# Side-chain replacements in a helical minibinder against a Nudix hydrolase domain

## Target, site and starting design

The target is a Nudix hydrolase domain-containing protein from Actinomycetes. Nudix enzymes typically cleave nucleoside diphosphates linked to another chemical group.

Target sequence: MSGTTTPRAGSTPRHSVSVAGAVTDSAGRFLVIRRADSGAWELPGGVLELAETPEAGVWREVWEETGVEVEVGGLSGVYKNLARGIVALVFRCRPVGGALRVSEESSEVMWLTADEVRERVAEVFAVRLFDAVRDGVVVRSHDGWAFVDGS

The site is strongly acidic. One target helix supplies Glu55, Ala56, Trp59, Arg60, Glu61, Trp63 and Glu64. Loops add Glu49, Ala51, Glu52, Arg101, Glu104 and Glu105, and strands add Val47 and Val72. A binder therefore meets two exposed tryptophans surrounded by negative charge, with an occasional arginine.

The binder is an 84-residue helical minibinder.

Starting design: GLSPEARRDLEMFRVMLRYYARMLEARGYSPEEAVRIAFQEFVEINRARIRRLRGNPARQRRKLAGLRALARELGFDPALVEER

Co-folded model of the target and the binder:
Amino acid sequence: MSGTTTPRAGSTPRHSVSVAGAVTDSAGRFLVIRRADSGAWELPGGVLELAETPEAGVWREVWEETGVEVEVGGLSGVYKNLARGIVALVFRCRPVGGALRVSEESSEVMWLTADEVRERVAEVFAVRLFDAVRDGVVVRSHDGWAFVDGS
Amino acid sequence: GLSPEARRDLEMFRVMLRYYARMLEARGYSPEEAVRIAFQEFVEINRARIRRLRGNPARQRRKLAGLRALARELGFDPALVEER
């Protein structure tokens, strides 16, 4: 009897999906947060919940973490962290209201110029902001530290 | 009775719910239906997020208090917020 039901090695892979907003103001500045737990500068964003669309999740995370209300535009890039199995969806956003506010997750919230982003934000996150000001959609992979070939 | 922290949570939740409800209205739902559907979806989202705070029970209780207050404000049964 050649037919077997024995599972192959391992179970179906599981990925976490996150969403983030690349929020750019009319002066070309970028909205960033400083994570309270790590001190890292990142885009506002977080886990995409099962019951929400990606665009709604982006709006929610930006509002929660920064106090900024946004208009959510198109997808600008997909970024996979190979080390952690996280697929991040980044959307272009424009501010339309609200006021900067810190949260329990974000110890600092500010608008940075492109030069300030290059100075303060780790490359694996900074590139996502720069991708968003160009046309098109990119797909990039990284290991947590550096982008891999074909990114 | 809400603590200052739970009042801030309530205010944030109110803005989020209005945003979700406005999206539903734009798709043709009546304002009453939009609020009801948005609240059901909002509770589901926040149950999952609060569950991930299980290492911080005080923060979980504060978030739940804010959600219960939102339910009352909208005329819904606060028990709908409870984890199963």
């Amino acid at each position: 009897m050649s037919g077997t039901t024995t599972p192959r090695a391992g179970s179906t892979p599981r990925h976490s999906v996150s969403v983030a907003g690349a929020v750019t103001d009319s002066a070309g500045r970028f909205l960033v947060i400083r994570r309270a737990d790590s001190g890292a500068w990142e885009l506002p964003g977080g886990v995409l919940e099962l019951a929400e669309t990606p665009e709604a999740g982006v709006w929610r995370e930006v509002w929660e973490e920064t106090g900024v209300e946004v208009e959510v535009g198109g997808l600008s890039g997909v970024y996979k962290n190979l080390a952690r199995g996280i697929v991040a969806l980044v959307f272009r956003c424009r501010p339309v209201g609200g006021a900067l506010r810190v949260s329990e997750e974000s110890s600092e919230v500010m608008w940075l110029t492109a030069d300030e982003v290059r100075e303060r934000v780790a490359e694996v996150f900074a590139v996502r902001l720069f991708d968003a000001v160009r046309d098109g959609v990119v797909v990039r992979s990284h290991d947590g530290w550096a982008f891999v070939d074909g990114s | 009775g809400l603590s200052p922290e739970a009042r801030r949570d309530l205010e944030m939740f109110r803005v989020m719910l209005r945003y979700y409800a406005r999206m539903l209205e734009a798709r043709g739902y009546s304002p009453e239906e939009a609020v009801r559907i948005a609240f059901q979806e909002f509770v589901e989202i926040n149950r999952a997020r609060i569950r991930r705070l299980r290492g911080n029970p005080a923060r979980q209780r504060r978030k739940l208090a804010g959600l219960r207050a939102l339910a009352r404000e909208l005329g819904f049964d606060p028990a709908l917020v409870e984890e199963r």

Its first helix lays Met12, Val15, Met16, Tyr19, Tyr20 and Met23 along the target helix. Its second helix brings Glu44, Ile45, Arg49 and Arg52 to the region around the target's Glu49, Ala51 and Glu52. Its third helix places Arg59 and Arg62 near the target's Glu104 and Glu105.

Both the structures and the changes in binding described here are computed, not measured. Each design is compared with the parent, the best-ranked design at that point, which is at first the starting design.

## Glutamate 44 to tyrosine and arginine 59 to asparagine

This design joins a replacement on helix 2 to one on helix 3, and it is predicted to bind much more weakly; the parent stays. In the parent, the binder's Glu44 rests against the target's Ala51, while Arg59 forms salt bridges with the target's Glu104 and Glu105. The model gives no dependable pose for the new pair, so their contacts cannot be read. Asparagine carries no charge, so the loss of attraction to the two glutamates probably contributes, but the replacements are not separated.

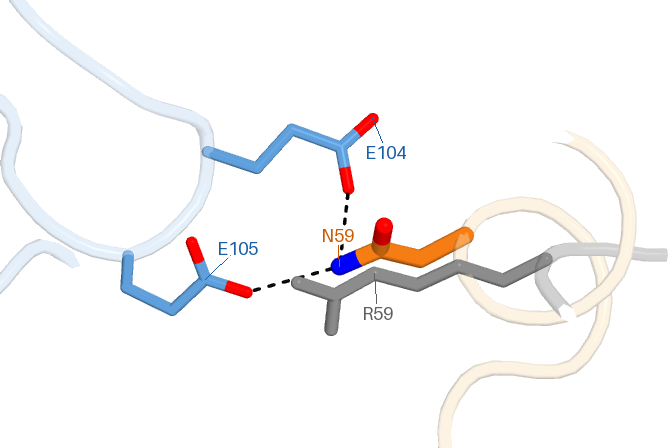
Arginine 59 to asparagine, with the old side chain in gray, the new one in orange and the target's Glu104 and Glu105 in blue. Only one of the repeated predictions is pictured each time, with dashes for its possible hydrogen bonds; the discussion ignores those that don't recur across predictions.

## Tyrosine 19 to phenylalanine and asparagine 46 to glutamine

With these replacements on helices 1 and 2, the design is expected to be a stronger binder, and it becomes the parent with both carried forward. Tyr19 lies against the target's Trp59; Phe19 keeps that contact and adds Ala56. Position 46 has no steady target contact before or after. Met12 also gains contact with the target's Trp63. An aromatic ring evidently suits this nonpolar patch, though the gain cannot be assigned to either replacement alone.

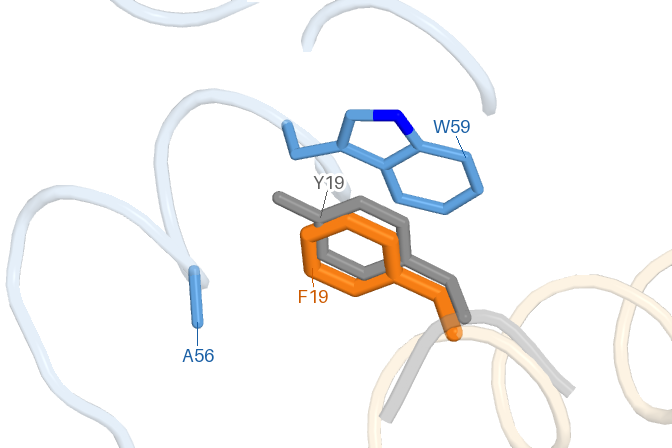
Tyrosine 19 to phenylalanine, beside the target's Ala56 and Trp59.

## Valine 15 to proline and phenylalanine 19 to tyrosine

Here position 19 returns to tyrosine while position 15, also on helix 1, changes. The modelled interaction gets stronger, and both replacements enter the new parent. Pro15 touches the target's Trp63 just as Val15 does, and Tyr19 covers the same Ala56 and Trp59 as Phe19. Elsewhere, Met12 gains a backbone hydrogen bond to Trp63, and Tyr20 settles against Ala56. These added contacts may account for the improvement, but which replacement brings them is unresolved.

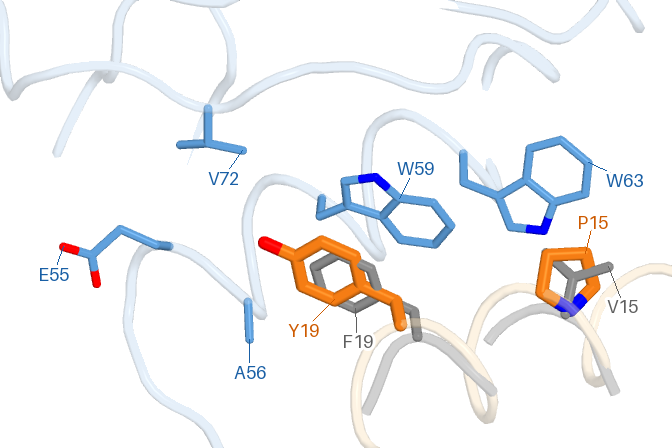
Valine 15 to proline and phenylalanine 19 to tyrosine, with the target's Glu55, Ala56, Trp59, Trp63 and Val72.

## Tyrosine 20 to phenylalanine and arginine 52 to lysine

This pair is predicted to weaken binding, so the parent is kept. In the parent, the binder's Tyr20 hydrogen-bonds to the target's Glu52 and Arg60 and rests on Ala56. Phe20 keeps only the Ala56 contact. Lys52 retains the salt bridge that Arg52 makes with the target's Glu49. The lost hydrogen bonds are the visible difference, but the paired design does not prove that they cause the decline.

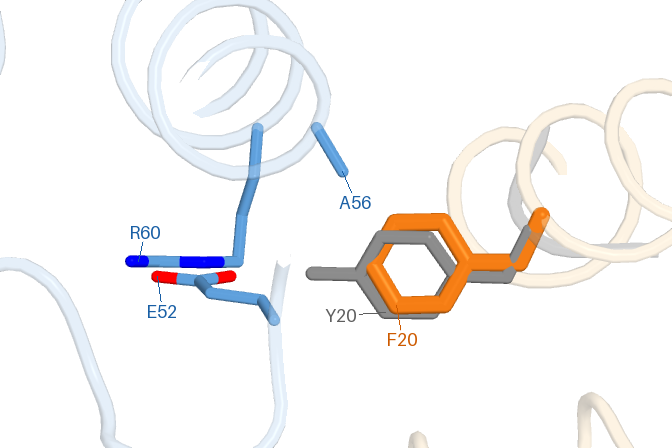
Tyrosine 20 to phenylalanine, with the target's Glu52, Ala56 and Arg60.

## Tyrosine 20 to alanine and arginine 59 to glutamate

One replacement shortens a helix 1 side chain and the other reverses a charge on helix 3. The design is predicted to bind far worse, and the parent remains. Ala20 has no steady contact in place of tyrosine's hydrogen bonds and its contact with Ala56. Glu59 loses both salt bridges to the target's Glu104 and Glu105, and the neighboring Arg62 loses its own to Glu104. Placing an acid near target acids is probably unfavorable, although the share due to position 20 is unknown.

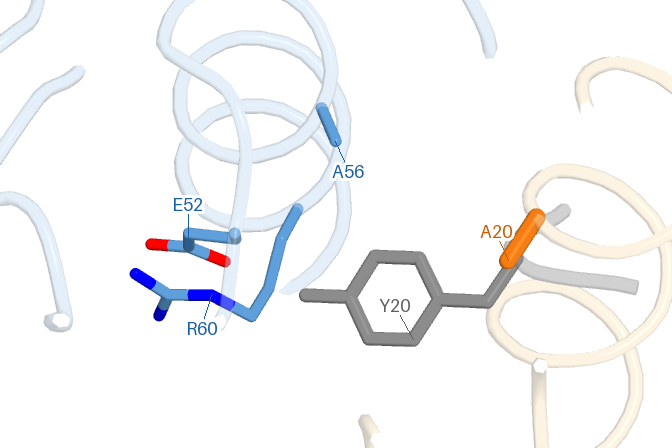
Tyrosine 20 to alanine, with the target's Glu52, Ala56 and Arg60.

## Arginine 62 to lysine

This single replacement on helix 3 is predicted to make binding weaker, and the parent is unchanged. Arg62 forms a salt bridge with the target's Glu104; Lys62, although also positive, makes no steady contact. Arg59 loses its salt bridge with Glu105, and the binder's own Glu5 comes close to Glu104, setting two negative charges near each other. Less charge pairing is a likely reason for the decline.

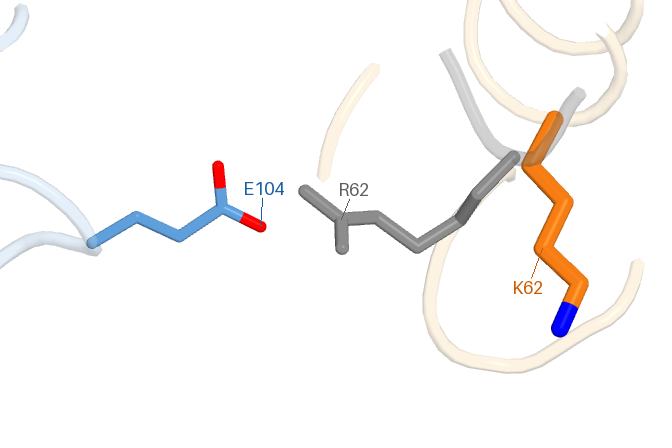
Arginine 62 to lysine, near the target's Glu104.

## Tyrosine 19 to alanine and alanine 48 to glutamate

For this combination on helices 1 and 2, the modelled interaction gets weaker, and neither replacement is kept. Ala19 still reaches the target's Trp59 but loses Ala56, as expected of a much smaller side chain. Position 48 makes only marginal contact with the target's Glu49 in either form. Salt bridges also disappear from Arg49 to Glu61, Arg59 to Glu105 and Arg62 to Glu104. The individual effects remain mixed.

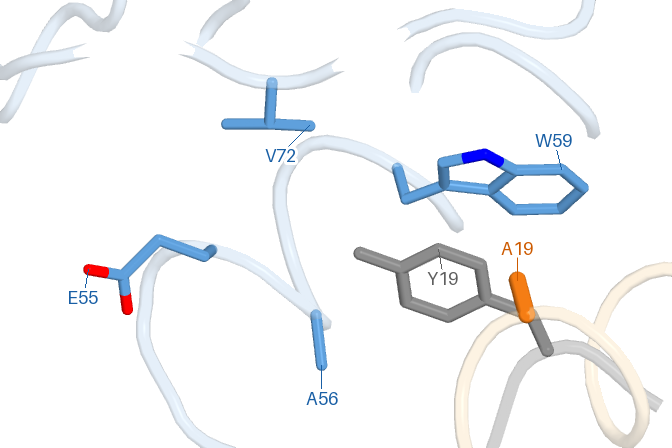
Tyrosine 19 to alanine, with the target's Glu55, Ala56, Trp59 and Val72.

## Methionine 12 to glutamate and proline 15 to leucine

Together, these helix 1 replacements are expected to give a much weaker binder; the parent stays in place. Met12 contacts the target's Trp63 and Glu64 and makes a backbone hydrogen bond to Trp63. Glu12 gives these up for a salt bridge with the target's Arg101. Leu15 still touches Trp63, but Tyr19 loses Ala56. Exchanging a nonpolar side chain for a charged one beside tryptophan is probably costly, though leucine's part is not isolated.

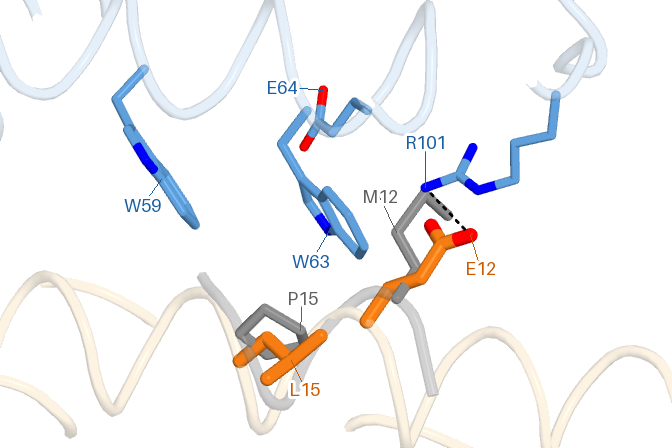
Methionine 12 to glutamate and proline 15 to leucine, with the target's Trp59, Trp63, Glu64 and Arg101.

## Isoleucine 45 to leucine and glycine 55 to lysine

This design is predicted to bind about as well as the parent, which is retained. Ile45, on helix 2, touches the target's Glu49, Ala51 and Glu52, whereas Leu45 keeps only Glu49. Position 55, in a loop, has no steady contact in either form. Met16 gains Trp59, while Tyr20 loses Ala56 and Arg49 loses its salt bridge with Glu61. Gains and losses may offset one another, but the contacts do not settle the matter.

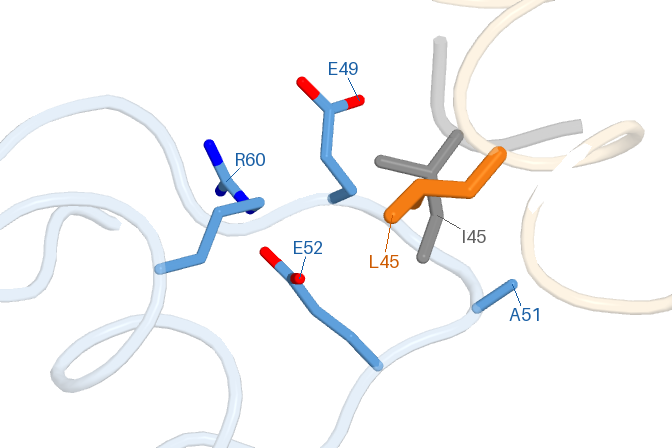
Isoleucine 45 to leucine, with the target's Glu49, Ala51, Glu52 and Arg60.

## Alanine 48 to glutamate and arginine 52 to lysine

Both replacements are on helix 2, and the pair is predicted to bind much more weakly. The parent again stands. Lys52 preserves the salt bridge with the target's Glu49, while Glu48 loses the marginal contact that alanine has there. Around them, Tyr20 loses Ala56, Ile45 loses Glu52, and Arg49 loses its salt bridge with Glu61. An added negative charge near an acidic surface is a plausible cause, but not an isolated one.

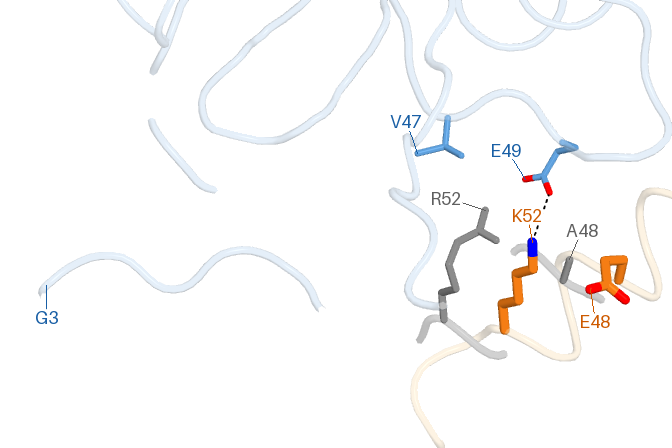
Arginine 52 to lysine and alanine 48 to glutamate, with the target's Gly3, Val47 and Glu49.

## Arginine 49 to isoleucine and arginine 59 to lysine

This pair is expected to be a weaker binder than the parent, and is set aside. Arg49 forms salt bridges with the target's Glu49, Glu61 and Glu64, despite lying near the like-charged Arg60. Ile49 retains only contact with Glu49. Lys59 keeps the salt bridges to Glu104 and Glu105 but not the broader contact with Glu104. Losing the charge at position 49 probably matters, since uncharged isoleucine cannot pair with acids.

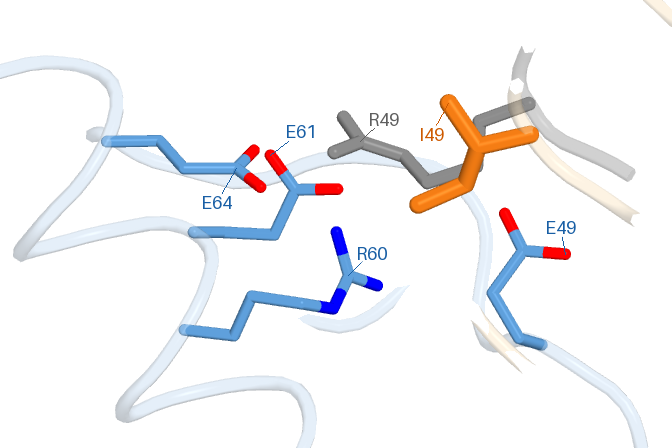
Arginine 49 to isoleucine, with the target's Glu49, Arg60, Glu61 and Glu64.

## Tyrosine 19 to glutamate and glutamine 46 to leucine

A charged residue replaces the helix 1 tyrosine here, and leucine replaces the helix 2 glutamine. Binding is predicted to weaken greatly, leaving the parent as it is. Glu19 still contacts the target's Trp59 but no longer Ala56. Gln46 only grazes the target's Arg60, and Leu46 makes no steady contact. An acidic side chain probably fits the nonpolar patch poorly, though the two effects are not separated.

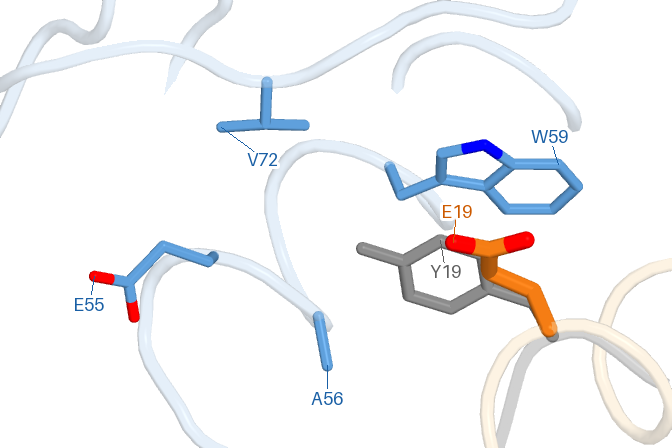
Tyrosine 19 to glutamate, with the target's Glu55, Ala56, Trp59 and Val72.

## Tyrosine 20 to asparagine and glycine 66 to alanine

With changes on helices 1 and 3, this design is predicted to bind better, and both replacements pass into the new parent. Yet Asn20 loses tyrosine's hydrogen bonds to the target's Glu52 and Arg60 and has only slight contact with Ala56. Position 66 makes no steady contact before or after. Pro15 gains the target's Trp59, but the contacts do not clearly explain the improvement, nor do they show which replacement produces it.

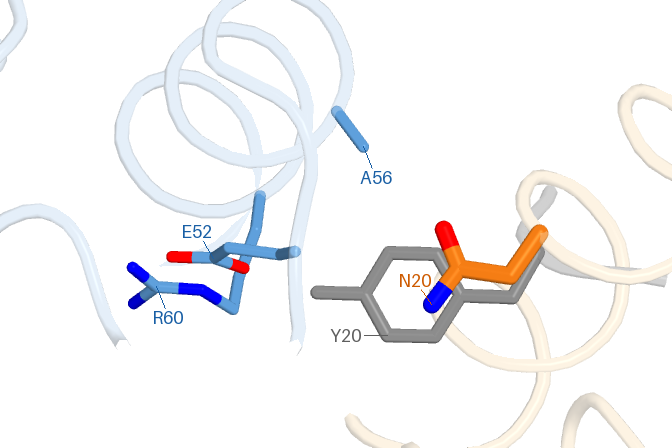
Tyrosine 20 to asparagine, with the target's Glu52, Ala56 and Arg60.

## Tyrosine 19 to arginine and arginine 49 to leucine

This design is predicted to bind far more weakly, and the parent is retained. It takes the aromatic ring away from the target's Ala56 and Trp59, and the positive charge away from Glu49, Glu61 and Glu64. The model settles on no reliable pose, so the new contacts are unknown. Either loss could plausibly hurt, and the design cannot rank them.

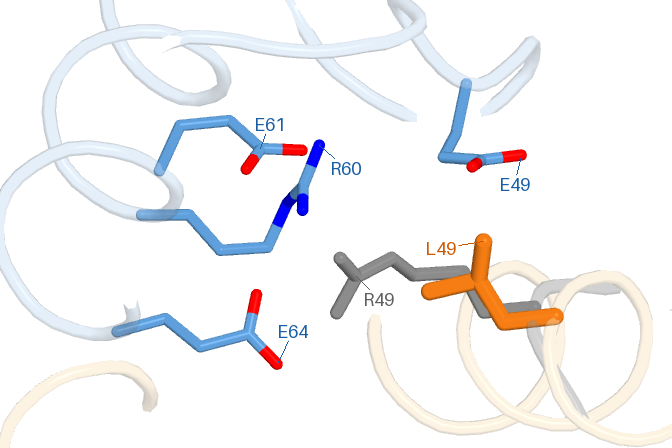
Arginine 49 to leucine, with the variant laid onto the earlier design's pose beside the target's Glu49, Arg60, Glu61 and Glu64.

## Methionine 12 to valine

This lone helix 1 replacement is predicted to strengthen binding, and Val12 is carried into the new parent. The backbone hydrogen bond to the target's Trp63 survives. The side chain moves from contact with Trp63 to contact with Glu64. The gain belongs to this replacement, but the exchange of one contact for another does not fully explain it.

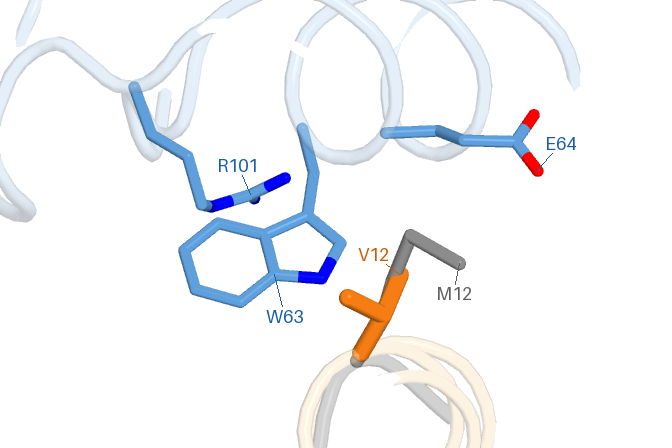
Methionine 12 to valine, with the target's Trp63, Glu64 and Arg101.

## Valine 12 to alanine and glutamate 41 to glutamine

This combination is predicted to bind worse than the parent, which keeps Val12 and Glu41. Ala12 preserves the backbone hydrogen bond to the target's Trp63 but loses the side-chain contact with Glu64. Position 41, on helix 2, has the same slight contact with Ala51 in either form. Alanine's smaller size probably explains the lost contact, while the effect of removing the charge at position 41 remains open.

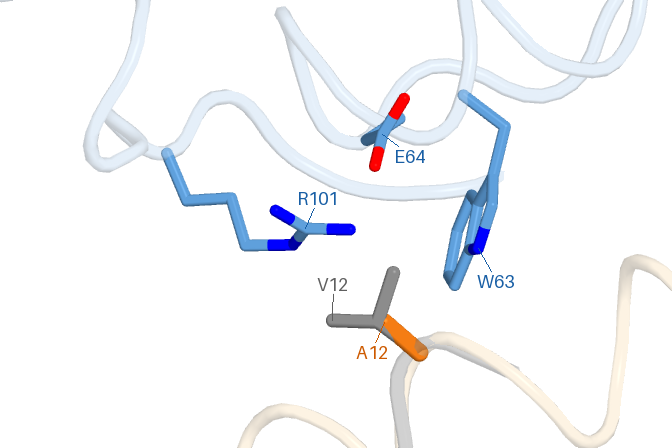
Valine 12 to alanine, with the target's Trp63, Glu64 and Arg101.

## The final design

The best-ranked design is the parent containing Val12. It differs from the start by Val12, Pro15, Asn20, Gln46 and Ala66, while position 19 is again tyrosine. It is predicted to bind far better than the starting design, with a confidently modelled interface.

Final sequence: GLSPEARRDLEVFRPMLRYNARMLEARGYSPEEAVRIAFQEFVEIQRARIRRLRGNPARQRRKLAALRALARELGFDPALVEER

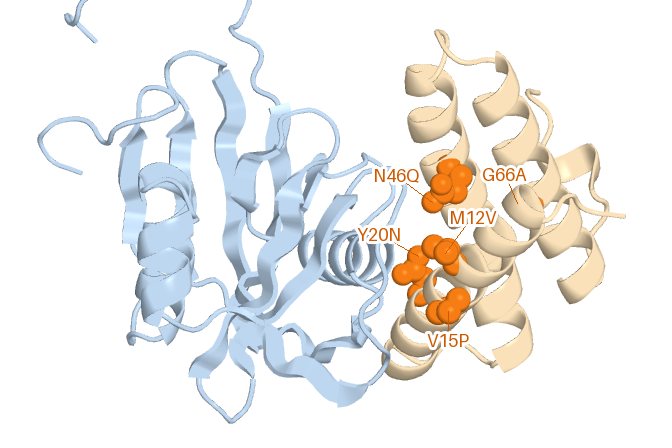
The whole final complex, with the target in pale blue, the binder in pale orange and the side chains that differ from the start as orange spheres.

## What this target wants from a binder

The predictions favor a mostly nonpolar first helix against the target's Trp59 and Trp63. Position 19 favors an aromatic side chain: tyrosine and phenylalanine both appear in improved designs, while alanine, glutamate and arginine appear in weaker ones, always with a second replacement. At position 12, valine improves on methionine by itself; glutamate and alanine fare worse in pairs. Proline is favored at position 15 within its combination, but its own effect is unproven.

The second and third helices supply positive charge to the target's glutamates. Arginine is the favored choice at positions 49 and 59, though every replacement there is paired. At position 62, lysine alone is predicted to be weaker, so arginine has clearer support. Lysine at position 52 keeps its salt bridge, but both designs containing it rank lower, leaving its effect uncertain. Isoleucine and leucine at position 45 look similar within the pair tested.

Position 20 warns against counting contacts alone: asparagine occurs in an improved design despite losing tyrosine's hydrogen bonds, while phenylalanine and alanine occur in weaker ones. The predictions favor avoiding acidic side chains at positions 12, 19, 48 and 59, with the caution that each was changed alongside another residue.